# Mutating a nanobody against the Tir chaperone family protein CesT

The target is the Tir chaperone family protein CesT from Herbaspirillum.

Target sequence: MSIERYRALVERLYVTLGIDAAPGMTQAAHLSIDGIEFHLFHGGLLAPDSVIMHCVFGVLPVASRESILLRLLHTQSRLFGVCAPVFSHDASNDRITLMCRFPLQDDEQARSTLELLQFFSAMAKRWGADHFIER

Starting nanobody, numbered sequentially along the chain: ELQLVESGGGLVQAGGSLTVSCAASGDISNILLMGWSRQAPGKERELVAEIILEDIINYADTVKGRFTISRDNAKNTLYLQMNSLKPEDTAMYYCAALQYKIDRLLKRHWGQGTQVTVSG

The predicted pose of the binder on its target:
């Protein structure tokens, strides 16, 4: 039942974004908004009524890592009320990814989800430009 | 309910300057983003500038260097200072705010808009 609501959400997002989905494509929900990559997953056994969202911010630069990481922690704390997101770092390729979990809900789910994705895409684009570092 | 009211639009000659304002009132809690969008006749509404979490600022490429967005938190007022105006900047300018609701839903609010017309 919850997996069916997840699949319905992904299908509505695809329709809203103008993506032609073949059968089975909704299980690998990969989206791009303004050049920012998103991956959506059902929460599985640990969070069956949830959607897991991954937003790729980009590669952590070699320079100024301490300042950049402190700013990410600051930003993370200011987002706690939105979906308590976590910034993660993959040491194998130095990628920064924002991850969060949000509940599956009623008929307005696709619009609210799209607003959330657009909000994070705007942040990711700005981070890609200057890594939130003041000049 | 959050209310957004724009003002300050008008007619200005090319090369001139104009500031538009957006006063926020009512339930102003938990605003994550405020910004300006514009819509010219027969065109889609487009983002002009936005402030995310009060200190992350984005501009559309077409206005970067000419427009400045700012917010006066004491007055709950968003500003857009527009310099070196071009006829292509002619549009209805809309204030927007993205508000987090306690039930974890995001809601985008719009004002009614203020017209900016650039002649010459």
């Amino acid at each position: 039942m919850s997996i069916e609501r997840y699949r319905a959400l992904v299908e509505r997002l695809y329709v809203t974004l103008g993506i032609d989905a073949a059968p089975g494509m909704t299980q690998a929900a990969h989206l791009s908004i303004d050049g920012i990559e998103f991956h959506l997953f059902h929460g599985g056994l640990l969070a069956p009524d949830s959607v897991i969202m991954h937003c790729v911010f980009g590669v952590l630069p070699v320079a100024s890592r301490e300042s950049i990481l402190l700013r990410l922690l600051h930003t993370q704390s200011r987002l706690f009320g939105v979906c308590a997101p976590v910034f993660s770092h993959d040491a194998s390729n130095d990628r920064i990814t924002l991850m969060c979990r949000f509940p599956l809900q009623d008929d307005e789910q696709a619009r609210s989800t799209l607003e959330l994705l657009q909000f994070f895409s705007a942040m990711a684009k700005r981070w890609g430009a200057d890594h939130f570092i003041e000049r | 309910e959050l209310q957004l009211v724009e003002s300050g639009g008008g007619l200005v000659q090319a090369g001139g300057s104009l500031t538009v304002s957006c006063a926020a009132s009512g339930d102003i809690s938990n605003i994550l983003l405020m910004g300006w969008s514009r819509q010219a006749p027969g065109k889609e509404r487009e983002l002009v500038a936005e402030i995310i979490l009060e200190d992350i600022i984005n501009y559309a490429d077409t206005v970067k260097g000419r427009f400045t967005i700012s917010r006066d938190n004491a007055k709950n007022t968003l500003y857009l200072q527009m310099n070196s105006l071009k006829p292509e900047d002619t549009a209805m300018y809309y204030c927007a705010a993205l508000q987090y609701k306690i039930d974890r839903l995001l809601k985008r609010h719009w004002g009614q808009g203020t017209q900016v017309t650039v002649s010459g």

All structures and outcomes here come from computation, not from experiment.

## Step 1: Glutamate in place of Asn58

With glutamate in place of Asn58 in CDR2, the binder is expected to bind less tightly. The asparagine donates a hydrogen bond to the backbone of target Ala122. Glutamate cannot, and instead forms a salt bridge with target Arg126. Binder Ile52 also loses its packing against target Met123. These losses appear to outweigh the new contacts here and elsewhere, so the starting design remains the parent sequence, on which the next mutation is made.

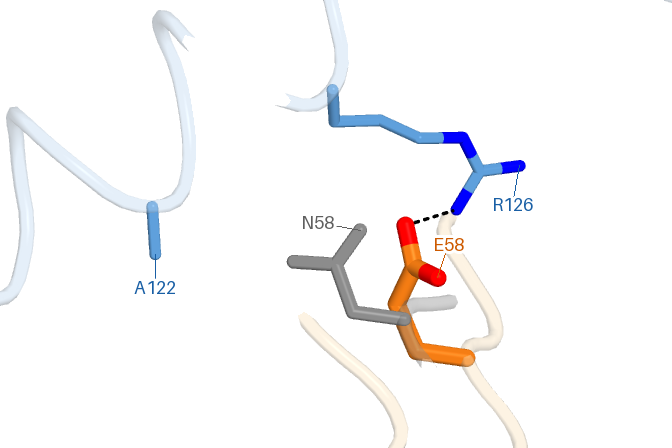
Glutamate (orange) in place of binder Asn58 (gray), with target Ala122 and Arg126 in blue. Here and below, any dashes link polar atoms that lie close in one sampled model; the text goes by what most predictions agree on, which may be fewer bonds.

## Step 2: Phenylalanine in place of Leu33

The variant with phenylalanine in place of Leu33 in CDR1 is compared with the parent sequence, and its predicted binding is far worse. The leucine only grazes target Phe119, and the variant cannot be placed reliably on the target. A rigid ring may fit this position poorly, and leucine stays.

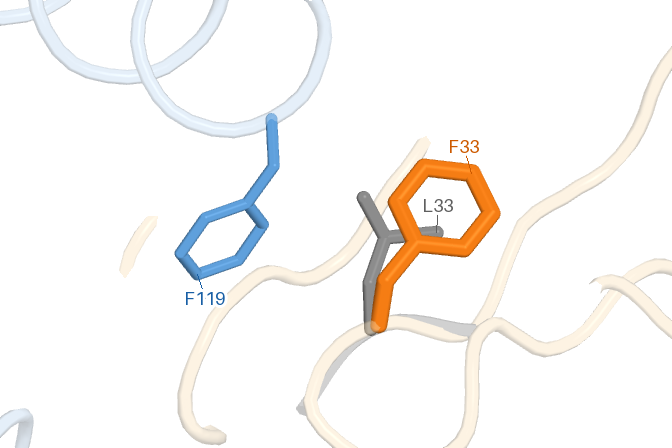
Phenylalanine in place of binder Leu33, with target Phe119.

## Step 3: Arginine in place of Glu54, glycine in place of Arg108

For arginine in place of Glu54 in CDR2 and glycine in place of Arg108 in CDR3, the prediction is a large loss of binding. No dependable complex emerges, and the pair is dropped. Glycine removes a side chain that packs against target Glu115 and forms a salt bridge with it, while the new arginine brings positive charge near target Arg78. Either could be responsible.

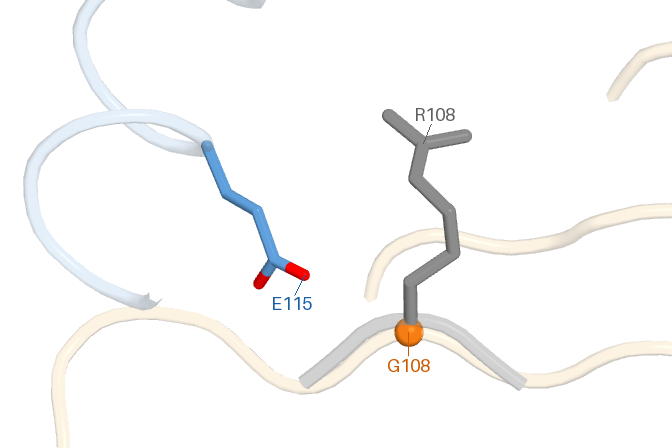
Glycine in place of binder Arg108, with target Glu115.

## Step 4: Methionine in place of Ile52, tyrosine in place of Leu98

With methionine in place of Ile52 in CDR2 and tyrosine in place of Leu98 in CDR3, the computed affinity declines sharply. The isoleucine lies against target Phe119, Ala122 and Met123, and the leucine against target Glu115 and Phe119. The variant has no convincing bound structure, perhaps because reshaping two side chains on the same helix face spoils a close fit. Neither mutation is kept.

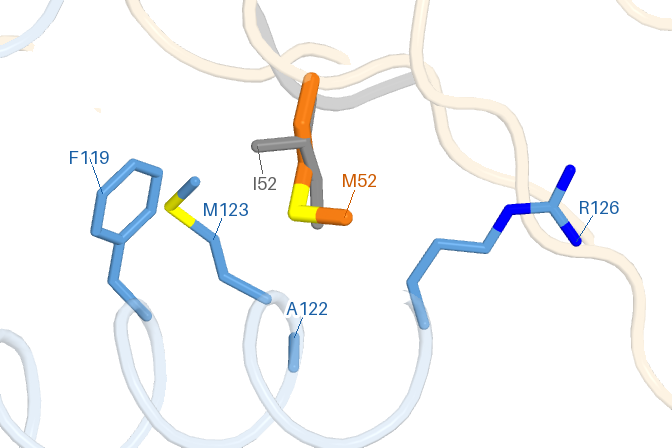
Methionine in place of binder Ile52, with target Phe119, Ala122, Met123 and Arg126.

## Step 5: Isoleucine in place of Glu50, alanine in place of Leu105

Putting isoleucine in place of Glu50 in CDR2 and alanine in place of Leu105 in CDR3 decreases the predicted affinity. Binder position 50 loses a marginal contact with target Ala122, and position 105 loses one with target Gln105 while still brushing Ser112. Such small differences do not explain the decline. The parent sequence stands.

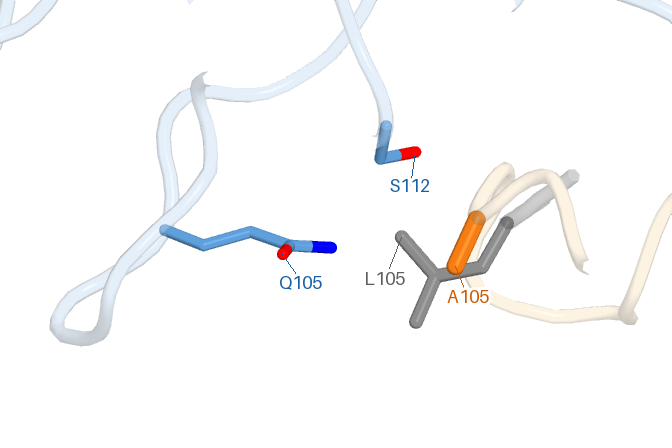
Alanine in place of binder Leu105, with target Gln105 and Ser112.

## Step 6: Leucine in place of Tyr100

With leucine in place of Tyr100 in CDR3, the binder is expected to bind more tightly. The tyrosine rests on target Gly81 and Val82, whereas leucine hardly reaches them, so added contact does not account for the gain. A smaller side chain may let the loop settle more easily. This variant becomes the parent sequence.

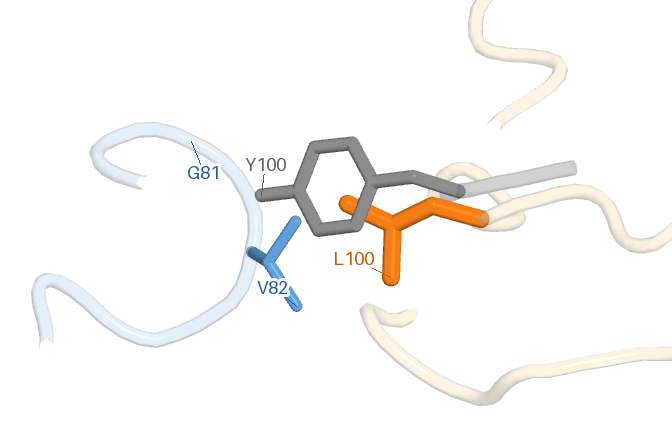
Leucine in place of binder Tyr100, with target Gly81 and Val82.

## Step 7: Histidine in place of Leu106

Set against the new parent sequence, the variant with histidine in place of Leu106 in CDR3 has far worse predicted binding. The backbone hydrogen bond to target Ser112 survives, but the side chain leaves target Glu115 and Leu116 to lean on that serine. Binder Leu53 also loses its packing against target Phe119. A polar ring is probably a poor substitute on this partly hydrophobic surface, and leucine is retained.

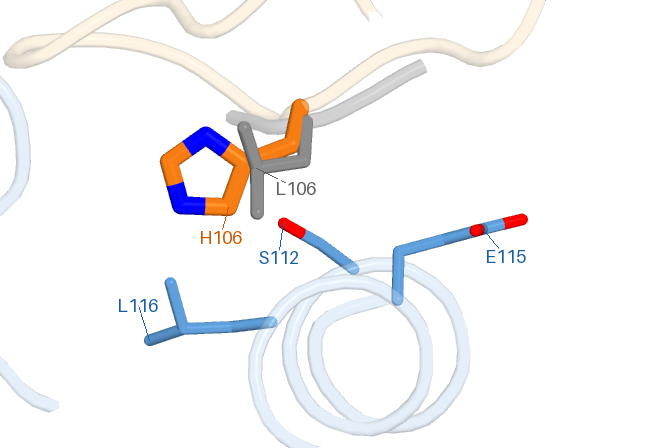
Histidine in place of binder Leu106, with target Ser112, Glu115 and Leu116.

## Step 8: Threonine in place of Ile57

For threonine in place of Ile57 in CDR2, the prediction is essentially no change in binding. Both residues hold target Arg126 through a backbone hydrogen bond. Threonine adds a side-chain bond to it, which may merely replace one made with water. The mutation is not carried forward.

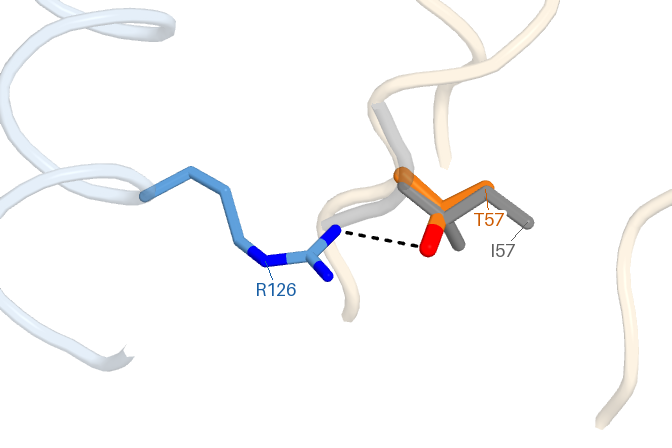
Threonine in place of binder Ile57, with target Arg126.

## Step 9: Glutamate in place of Ile57, lysine in place of Asp103

With glutamate in place of Ile57 in CDR2 and lysine in place of Asp103 in CDR3, the modelled affinity holds about steady. Glutamate keeps the backbone bond to target Arg126 without forming a salt bridge, and lysine gives up only a faint contact with target Gln105. Both positions seem tolerant, although opposing effects could cancel. The parent sequence is unchanged.

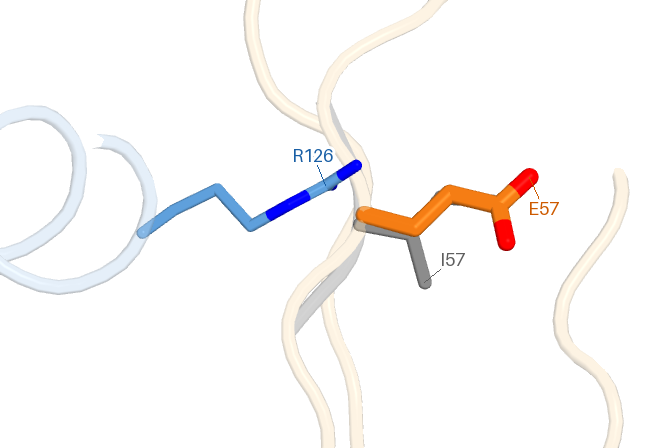
Glutamate in place of binder Ile57, with target Arg126.

## Step 10: Phenylalanine in place of Leu33, with Leu100 present

In the binder that now carries Leu100, phenylalanine in place of Leu33 decreases the predicted affinity. The ring makes no lasting contact with the target, where leucine lightly touches Phe119. Binder Asp103 and Leu105 gain contacts with target Gln105, apparently without compensating. Losses in both backgrounds suggest that leucine's shape suits this position better, and it stays.

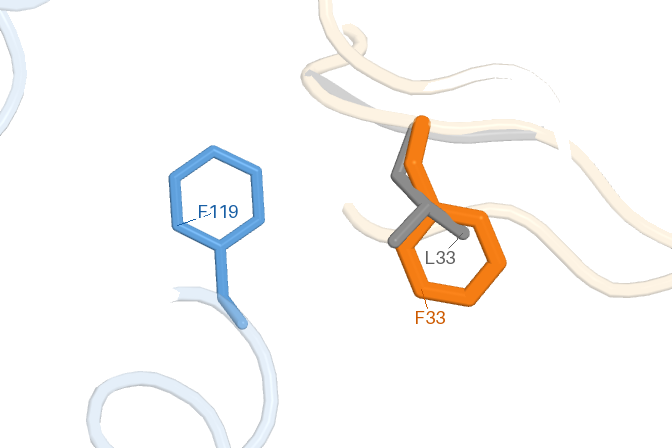
Phenylalanine in place of binder Leu33, with target Phe119.

## Step 11: Aspartate in place of Arg104, tryptophan in place of Arg108

With aspartate in place of Arg104 and tryptophan in place of Arg108, both in CDR3, the binder is expected to bind far less tightly. Its placement on the target becomes uncertain, and the pair is discarded. Aspartate cannot donate the hydrogen bond that binder Arg104 makes to the backbone of target Gly81, and tryptophan cannot form the salt bridge with target Glu115. As in step 3, the cost of losing binder Arg108 is not isolated.

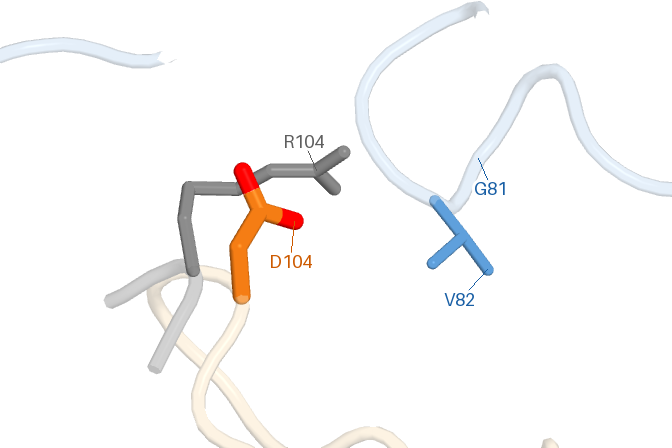
Aspartate in place of binder Arg104, with target Gly81 and Val82.

## Step 12: Glutamine in place of Leu32

The variant with glutamine in place of Leu32 in CDR1 is computed to bind worse than the parent sequence. Glutamine still lies against target Val82 and Phe119, but its polar amide probably suits these hydrophobic neighbors less well. Binder Leu106 gains packing with target Phe119 while losing its bond to Ser112 and its packing with Glu115. Despite added contact from binder Leu33 and Leu100, the mutation is rejected.

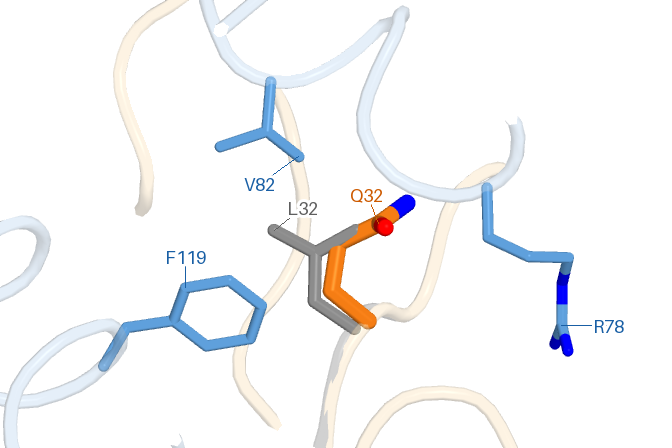
Glutamine in place of binder Leu32, with target Arg78, Val82 and Phe119.

## Step 13: Arginine in place of Ile52, lysine in place of Asp103

For arginine in place of Ile52 in CDR2 and lysine in place of Asp103 in CDR3, the prediction is a large loss of binding. No reliable complex is found, and neither mutation is kept. Arginine would bring a charge onto the hydrophobic patch of target Phe119, Ala122 and Met123. That is a plausible cause, since the lysine is tolerated in step 9, but neither mutation is tested alone.

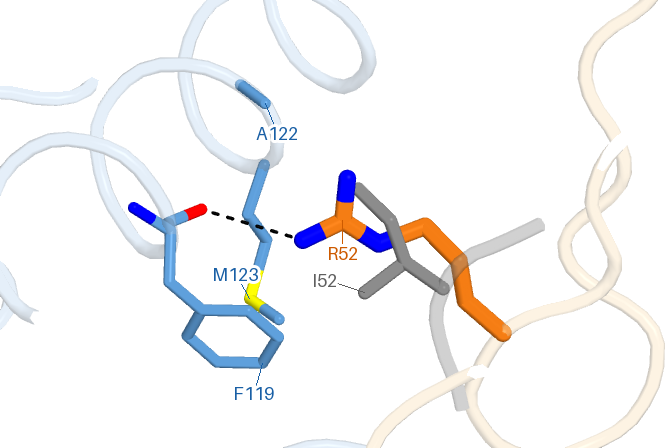
Arginine in place of binder Ile52, with target Phe119, Ala122 and Met123.

## Step 14: Arginine in place of Leu106

With arginine in place of Leu106 in CDR3, the predicted affinity declines steeply. Arginine might seem a natural partner for target Glu115, yet the variant has no well-defined bound position. Together with step 7, this suggests that the site depends on nonpolar packing against target Leu116 and the aliphatic part of Glu115. Leucine remains.

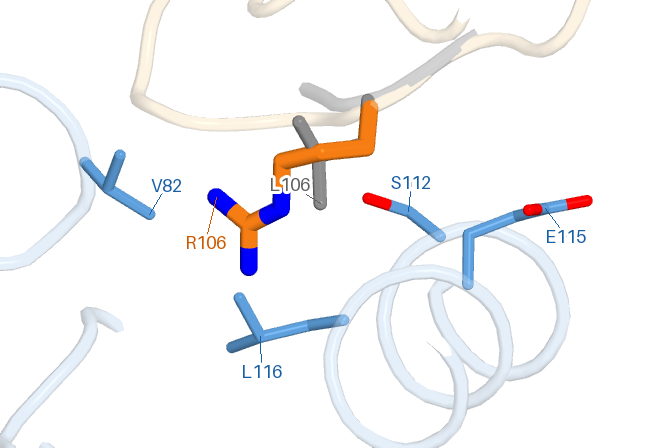
Arginine in place of binder Leu106, with target Val82, Ser112, Glu115 and Leu116.

## Step 15: Glutamate in place of Asp55, leucine in place of Ile56

Within CDR2, putting glutamate in place of Asp55 and leucine in place of Ile56 increases the predicted affinity. Glutamate preserves the salt bridges with target Arg71 and Arg78 and adds a hydrogen bond to His74, presumably through its longer reach. Leucine keeps the packing against target Phe132 but gives up that against Arg126. The gain cannot be assigned to either mutation alone, and both join Leu100 in the parent sequence.

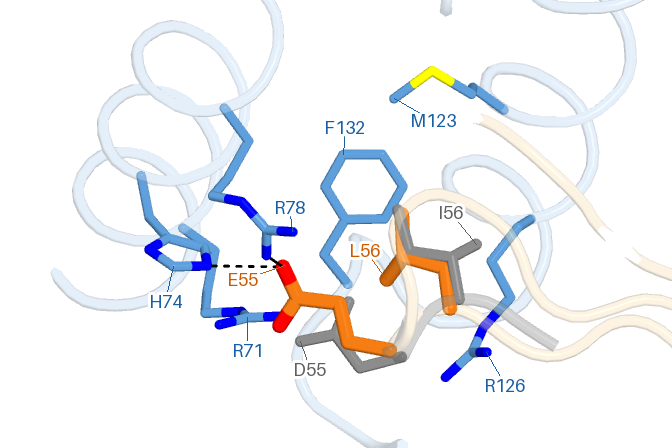
Glutamate and leucine in place of binder Asp55 and Ile56, with target Arg71, His74, Arg78, Met123, Arg126 and Phe132.

## Step 16: Glutamine in place of Leu32, with Glu55 and Leu56 present

With glutamine in place of Leu32, the updated binder is expected to bind less tightly. Contact with target Val82 and Phe119 persists, but binder Arg104 loses a hydrogen bond to the backbone of that valine. As in step 12, binder Leu106 loses its bond to target Ser112, suggesting that this CDR1 mutation disturbs CDR3. It is set aside again.

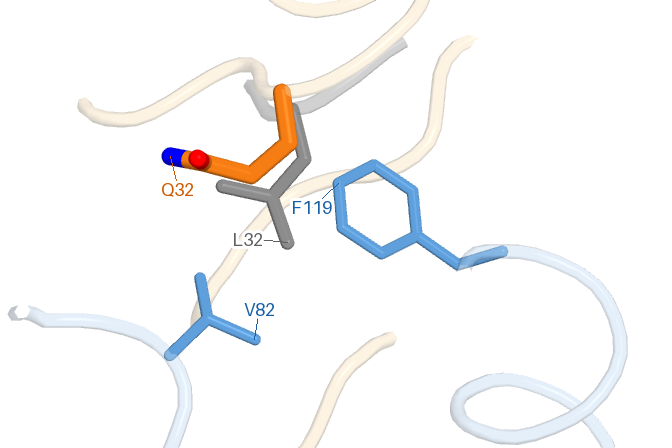
Glutamine in place of binder Leu32, with target Val82 and Phe119.

## Step 17: Tyrosine in place of Leu32, aspartate in place of Glu54

The variant with tyrosine in place of Leu32 in CDR1 and aspartate in place of Glu54 in CDR2 is predicted to bind about as well as the parent sequence. Tyrosine covers target Val82 and Phe119, perhaps supplying nonpolar surface that glutamine lacks, while aspartate loses a glancing contact with target Arg78. Binder Leu53 loses its packing with target Phe119, and binder Arg104 its bond to target Val82, at no evident net cost. The pair is not adopted.

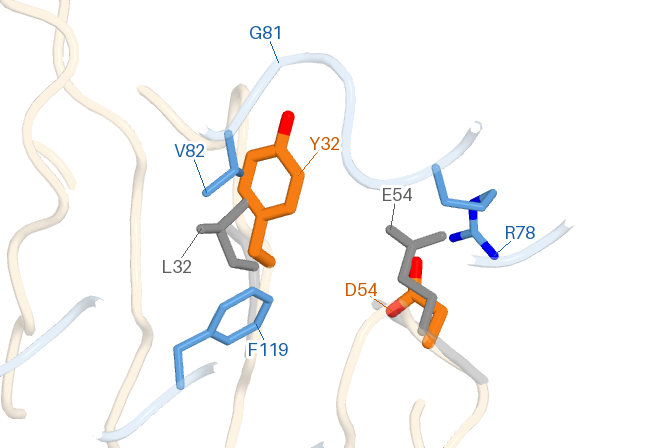
Tyrosine and aspartate in place of binder Leu32 and Glu54, with target Arg78, Gly81, Val82 and Phe119.

## The final design

The best design carries glutamate in place of Asp55, leucine in place of Ile56 and leucine in place of Tyr100. Its predicted binding is far better than that of the start, and its interface is modelled with confidence.

Final sequence: ELQLVESGGGLVQAGGSLTVSCAASGDISNILLMGWSRQAPGKERELVAEIILEELINYADTVKGRFTISRDNAKNTLYLQMNSLKPEDTAMYYCAALQLKIDRLLKRHWGQGTQVTVSG

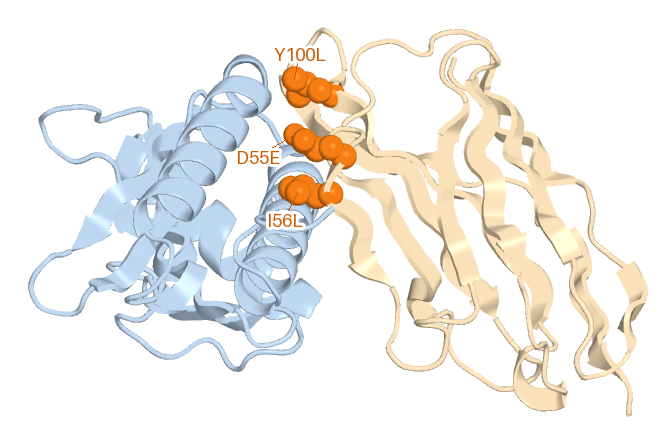
The final complex, with the target in pale blue, the binder in pale orange and the mutated side chains as orange spheres.

## What this target wants from a binder

The predictions favor a hydrophobic center around target Phe119, supplied by binder Leu32, Leu33, Ile52, Leu53 and Leu98. Binder Leu106 extends it to target Leu116, and binder Leu56 meets target Phe132. At binder position 100, leucine is favored over tyrosine despite making less contact.

Around this center, the models favor matched polar groups. Binder Glu55 faces target Arg71, His74 and Arg78, and binder Arg108 pairs with target Glu115. Binder Asn58 and Arg104 donate hydrogen bonds to the target's backbone. Binder position 57 bonds through its own backbone and appears to accept varied side chains.

In the binder, the predictions argue against glutamine at 32, phenylalanine at 33, glutamate at 58, and histidine or arginine at 106. They also favor leaving Glu50, Ile52, Leu98, Arg104, Leu105 and Arg108 alone, although that evidence comes only from paired mutations.